The binder covers a largely helical surface of the damage-inducible protein DinB from Cytophagaceae, where exposed hydrophobic side chains lie among polar and acidic ones. It is a 72-residue minibinder that meets this surface with its third and fourth helices and its C-terminal loop.

Target sequence: MDHYKSLIEYNIQSNQRVLAQLRDFPQPDFEKELGGSFPSLKLTIRHLLESDWLWLKRWQGEPLAMLPAHWITNSVEEIQAIWEPIQDDIESYFSICLPDQLERSVRFTTKKGDTYALLLWQTINHVVNHGTYHRGQITNMVRMLGYQPVVTELFLFFNENNRVEQSNTLS

Starting binder: SYADEVEELIENAESDDEKEFLKLFLKAVEALENGDKAAYQEYAQEMAQFGGLLSKYRDLMKEFLADQGYNY

A model of the two together, with the target as the first chain:
Amino acid sequence: MDHYKSLIEYNIQSNQRVLAQLRDFPQPDFEKELGGSFPSLKLTIRHLLESDWLWLKRWQGEPLAMLPAHWITNSVEEIQAIWEPIQDDIESYFSICLPDQLERSVRFTTKKGDTYALLLWQTINHVVNHGTYHRGQITNMVRMLGYQPVVTELFLFFNENNRVEQSNTLS
Amino acid sequence: SYADEVEELIENAESDDEKEFLKLFLKAVEALENGDKAAYQEYAQEMAQFGGLLSKYRDLMKEFLADQGYNY
């Protein structure tokens, strides 16, 4: 369970760091269409928010939950206000899971109506991999706009955690 | 005990939703202390549907789980 919780923490922290950088961007840069599957920073970030919410609902046993129609996601601040409580709920969900739950089946239905069943640990790996994939797209868009992207590589997250653990042990 | 601590939190709860959540928490604590992991998981799944309240009590739950031998 510790390894999977660490991956969830990495994914959340990385998204928070990216969003914090994007808050300083002019709104036209946040909205600029640069090509690709989600052609702007705004649409790519919105997709990550939506993915986190849908997976939280699936883990909570609501696999047919629909995206809320009332979400206002025009600015980084609006997205952060919606996303932060979702991220906190994701962390809290995994803070109470016993290791035996990693092998439980998670059933869900996609937007197209297809039904899947995956093990909980497989869903965790998917969510973290999906976040990393889209942060790669965000990194490229940030560079195309002429900015230096924040660094969100997984080994740097583990290295920071190892320093914290060593400091707490030596205290 | 953790059960005693959660019972005190129930007595001081500020809303009906917080009371309902904390009663589930108490049941989860008692289930795991008795070695009933299946019952614990059922209560934990119900607790997870209380947005914000699980977050409010997350540290106490992690402390309890560590006392039960789970690494957090």

All structures and outcomes here are computed predictions, not laboratory measurements. Each candidate makes substitutions in the binder and is compared with the reference, the best design so far, which is initially the starting binder.

## Positions 54 and 72

What does Leu54→Trp + Tyr72→His do? Predicted binding is much weaker. In helix 4, Trp54 still packs against target Ser92 and Ile96, but binder Ala48 loses its contacts, suggesting that the bulky ring shifts the fit. In the loop, His72 only grazes target Asp2, whereas tyrosine touched Met1 and Ser95 and hydrogen-bonded to the Cys97 backbone. Either substitution could be responsible.

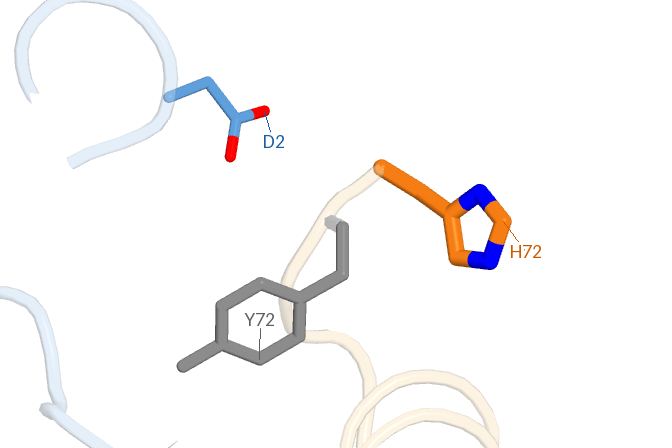
Tyr72→His near target Asp2, with the old binder overlaid on the new pose; close-ups show old side chains gray, new ones orange and target residues blue. Each close-up shows one of several predicted models, with close polar atoms joined by dashes; only those that persist from model to model count as bonds in the text.

## Positions 40 and 58

How does Tyr40→Leu + Arg58→Asn fare? It is expected to be a much weaker binder, and no reliable pose emerges. In the reference, Tyr40 of helix 3 hydrogen-bonds to the target's Ile96 backbone and rests on Leu98, while Arg58 of helix 4 forms a salt bridge with target Asp88. Leucine lacks the hydroxyl, and asparagine the charge and reach.

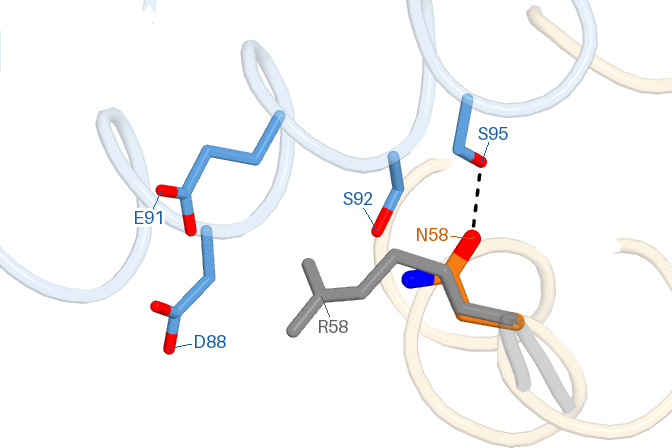
Arg58→Asn with target Asp88, Glu91, Ser92 and Ser95.

## Position 54

What about Leu54→Lys alone? This is predicted to impair binding greatly. Lysine keeps leucine's packing partners and adds a hydrogen bond to the target's Ser92 backbone, but binder residues 45, 48 and 49 lose hydrogen bonds. A charged group probably sits poorly beside the target's hydrophobic Ile96.

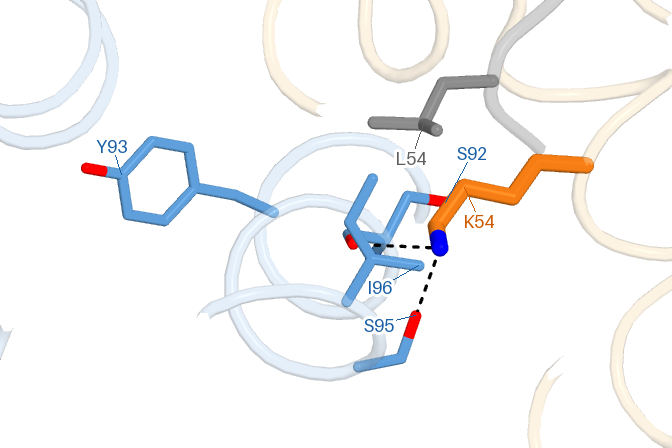
Leu54→Lys with target Ser92, Tyr93, Ser95 and Ile96.

## Positions 41, 65 and 72

What follows from Gln41→Tyr + Leu65→Glu + Tyr72→Gln? Predicted binding is far weaker, and the placement is too uncertain to read new contacts. Gln41 lay against target Gln101, and Leu65 against Ile96. A carboxylate near that isoleucine is a plausible liability, though its effect is not isolated.

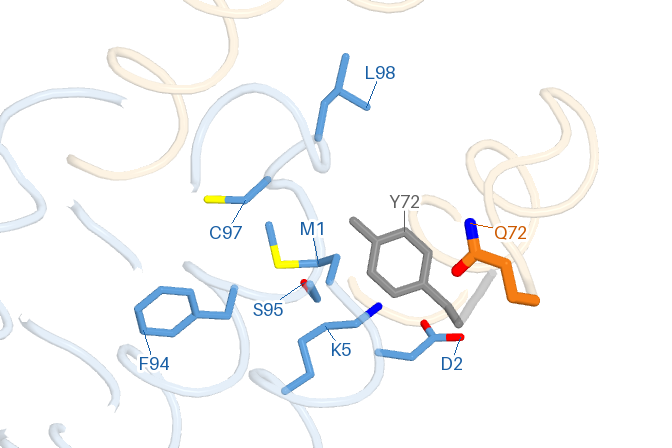
Tyr72→Gln laid onto the earlier pose, near target Met1, Ser95 and Cys97.

## Positions 52, 54 and 61

How does helix 4 respond to Gly52→Arg + Leu54→Ser + Met61→Val? The candidate is expected to be a weaker binder. Arg52 finds no lasting partner, and Val61 keeps methionine's contact with target Ile96. Little Ser54 no longer reaches Ile96, and binder Ser55 and Arg58 lose bonds to target Asp88, so the helix may be less firmly seated.

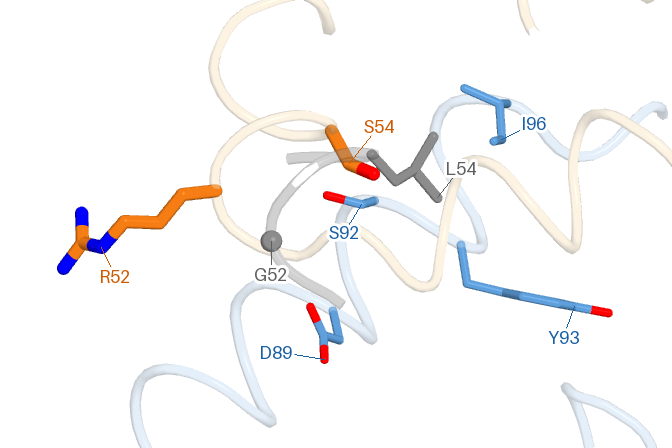
Leu54→Ser and Gly52→Arg with target Asp89, Ser92, Tyr93 and Ile96.

## Position 48

Does Ala48→Ser in helix 3 matter? Predicted binding is essentially unchanged. Both small residues pack on target Tyr93 and hydrogen-bond to Gln60 through their own backbone, and the added hydroxyl makes no new bond to the target. The starting binder remains the reference.

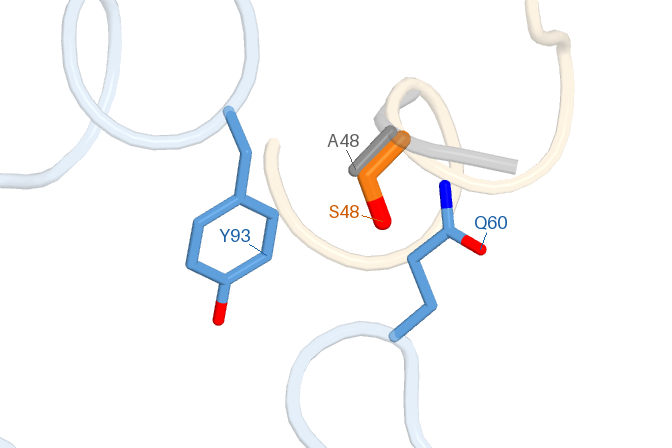
Ala48→Ser with target Gln60 and Tyr93.

## Positions 48 and 49

And Ala48→Ser + Gln49→Lys? This pair is predicted to improve binding and becomes the reference. Lys49 trades glutamine's hydrogen bond to the target's Gln60 backbone for packing on Gln60 and a salt bridge with Glu62. Since Ser48 alone was neutral, lysine probably supplies the gain, its positive charge suiting this acidic edge.

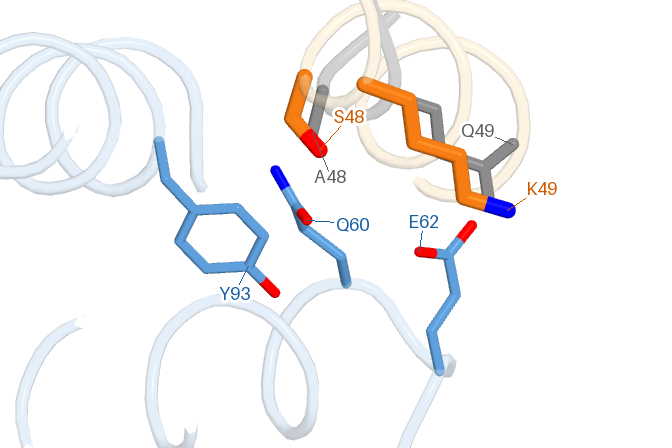
Ala48→Ser and Gln49→Lys with target Gln60, Glu62 and Tyr93.

## Position 45

What happens with Gln45→Asn in helix 3? Predicted binding stays about level, and Gln45 is kept. The shorter amide loses the hydrogen bond to the target's Trp59 backbone but retains its contacts with Gln60, so the Trp59 bond appears dispensable.

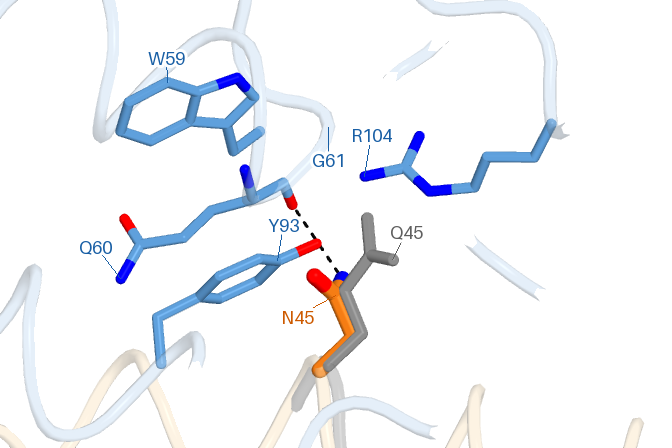
Gln45→Asn with target Trp59, Gln60 and Tyr93.

## Positions 37 and 65

What is the effect of Lys37→Phe + Leu65→Trp? The result is expected to be a far weaker binder. Phe37 packs on target Leu98 as lysine did, and Trp65 adds Ser95 to leucine's contact with Ile96. Yet binder Ser55 and Arg58 lose bonds to target Asp88, perhaps because the extra bulk displaces helix 4.

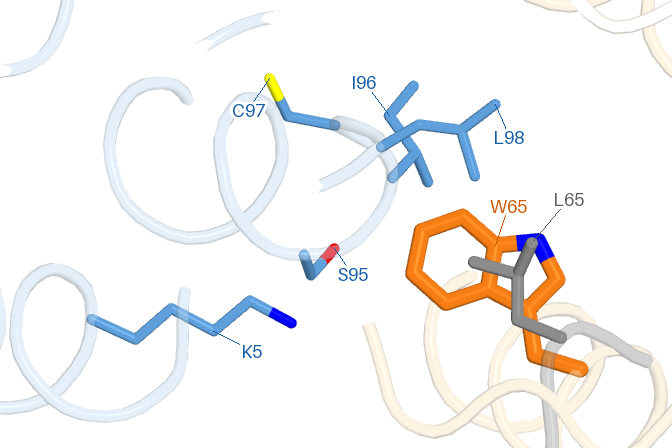
Leu65→Trp with target Ser95, Ile96 and Leu98.

## Position 41

How does Gln41→Asn compare? Predicted binding is stronger, and Asn41 is carried forward. It still packs on target Gln101, but its hydrogen bond goes to Asp100, where glutamine's went to the Leu98 backbone. Binder Gln45 also gains a bond to target Tyr93. The shorter amide seems to fit this loop better.

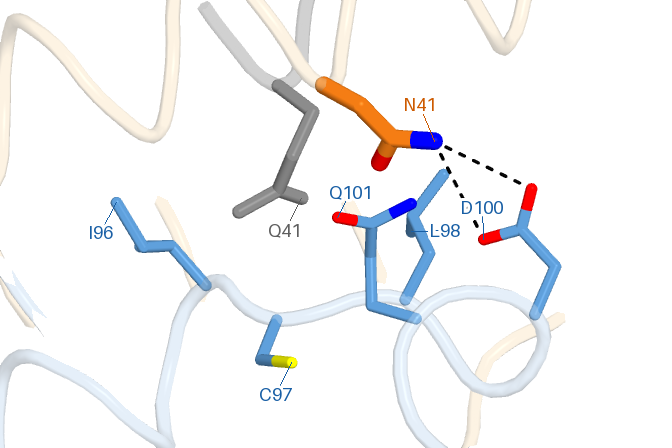
Gln41→Asn with target Leu98, Asp100 and Gln101.

## Positions 53, 59 and 72

What comes of Leu53→Ile + Asp59→Pro + Tyr72→Asn? The combination is predicted to improve binding, and all three enter the reference. Positions 53 and 59 in helix 4 make no sustained target contact before or after, and Asn72 gives up tyrosine's packing and hydrogen bond, merely brushing the target. Binder Arg58 gains a salt bridge with target Glu91, but that also appeared in candidates predicted to be much weaker. The contacts leave this gain unexplained.

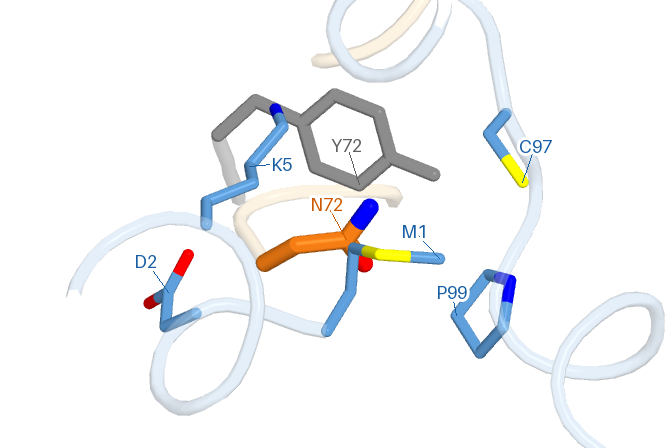
Tyr72→Asn near target Met1, Asp2, Lys5 and Cys97, with the old binder overlaid on the new pose.

## Positions 45 and 51

Does Gln45→Phe + Gly51→Glu change things? Predicted binding is much the same, so the reference stands. Phe45 exchanges hydrogen bonds to the target backbone for packing on Arg104, still touching Gln60. Glu51, in helix 4, bonds to target Lys57 and Gln60 but approaches the like-charged Asp89. Gains and costs may cancel.

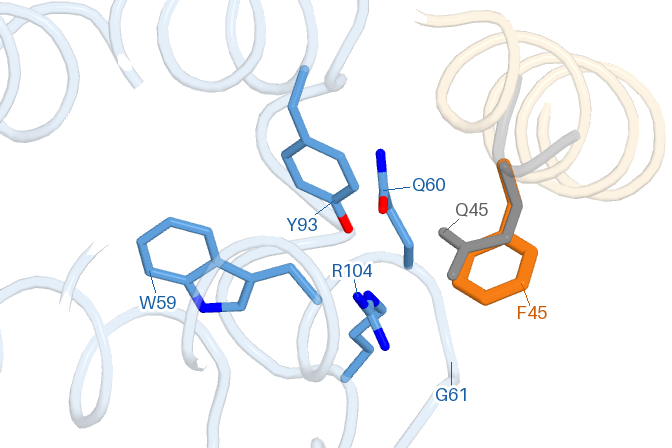
Gln45→Phe with target Trp59, Gln60 and Arg104.

## Positions 44, 54 and 58

Where does Ala44→Glu + Leu54→Ala + Arg58→Phe lead? Predicted binding is much weaker. Glu44 puts a charge against target Ile96, where alanine packed, and Ala54 loses steady contact. Phe58 touches only target Ser95, giving up arginine's bonds to Asp88, Glu91 and Ser92. Each could contribute.

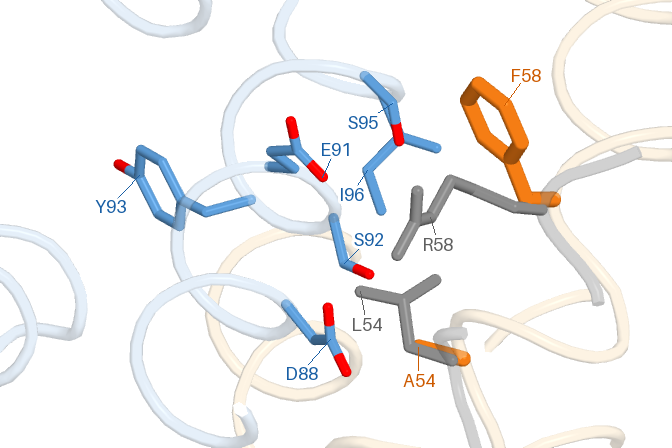
Arg58→Phe and Leu54→Ala with target Asp88, Glu91, Ser92, Ser95 and Ile96.

## Positions 49 and 72

What does Lys49→Arg + Asn72→Gln bring? It is expected to bind about as well as the reference, which is retained. Lys49 by now only packs on target Gln60; arginine adds a hydrogen bond to that residue's backbone, and Gln72 forms one with target Lys5. Such peripheral bonds may merely replace bonds to water.

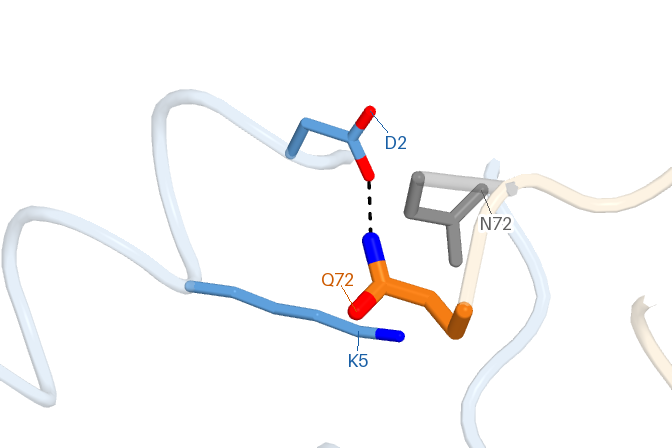
Asn72→Gln near target Asp2 and Lys5, with the old binder overlaid on the new pose.

## Position 49

What if the substitution is Lys49→His? Predicted binding hardly moves, and lysine stays. Histidine keeps the packing on target Gln60 and hydrogen-bonds to its backbone and to Glu62. As histidine is usually neutral, a full positive charge seems unnecessary here.

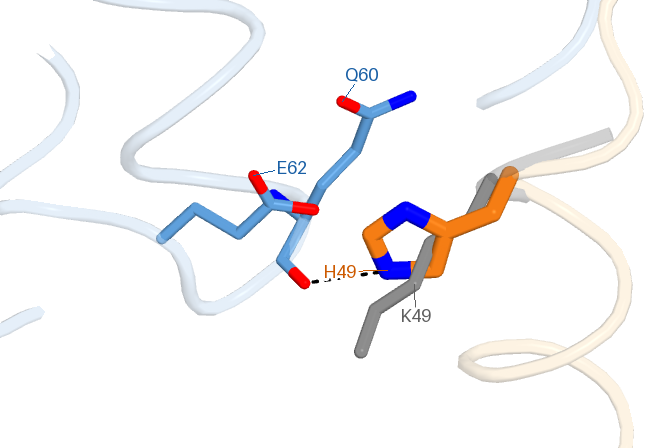
Lys49→His with target Gln60 and Glu62.

## Position 45

How does Gln45→Lys perform? Predicted binding is about equal, and the reference is unchanged. Lysine loses the hydrogen bonds to the target's Trp59 and Gln60 backbones but still packs on Gln60, a contact shared by every residue tried here.

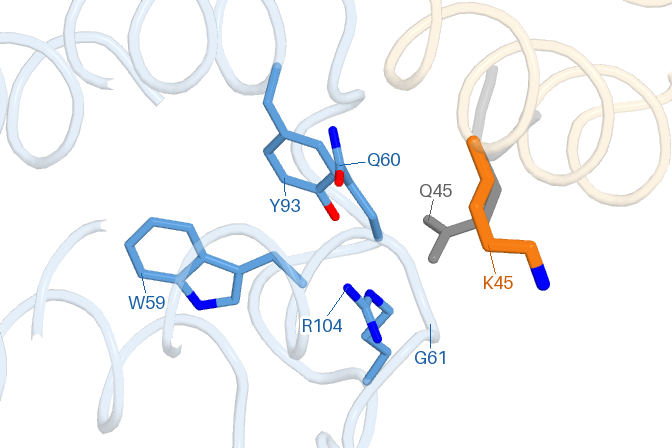
Gln45→Lys with target Trp59, Gln60 and Arg104.

## The best design and the target's preferences

The best design carries Gln41→Asn + Ala48→Ser + Gln49→Lys + Leu53→Ile + Asp59→Pro + Tyr72→Asn. It is expected to be a much stronger binder than the starting design, and its interface is modelled with confidence.

Final binder: SYADEVEELIENAESDDEKEFLKLFLKAVEALENGDKAAYNEYAQEMSKFGGILSKYRPLMKEFLADQGYNN

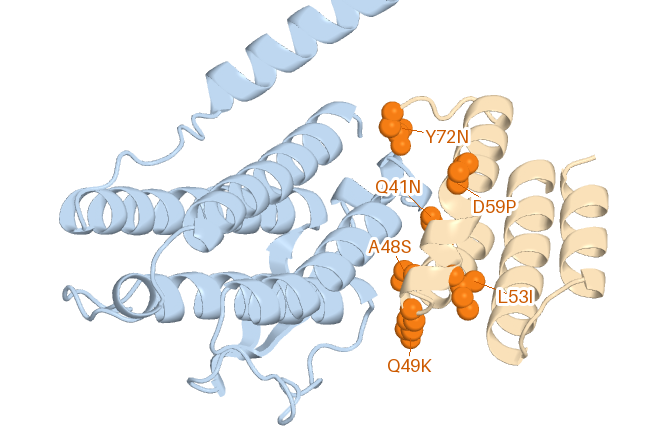
The final complex, with the target pale blue, the binder pale orange and side chains that differ from the start as orange spheres.

The predictions favor a snug hydrophobic cover for target Ile96 and Leu98, built from binder Tyr40, Ala44, Leu54, Met61 and Tyr70. Position 54 appears to need a medium-sized nonpolar side chain: every candidate replacing its leucine has weaker predicted binding, though only lysine was tested alone. Beside this patch, they favor long, positive Arg58 facing target Asp88 and Glu91, with Ser55 bonding to Asp88. The evidence for keeping Tyr40 and Arg58 comes only from combined substitutions.

Along helix 3, the predictions favor a short amide at 41 for target Asp100, a small residue at 48 against Tyr93, and lysine, arginine or histidine at 49 near Gln60 and Glu62. Position 45 tolerates varied side chains, and 72 need not be aromatic. They disfavor charges or large rings crowded against target Ile96, and changes that loosen the hold on Asp88, even when new contacts form elsewhere.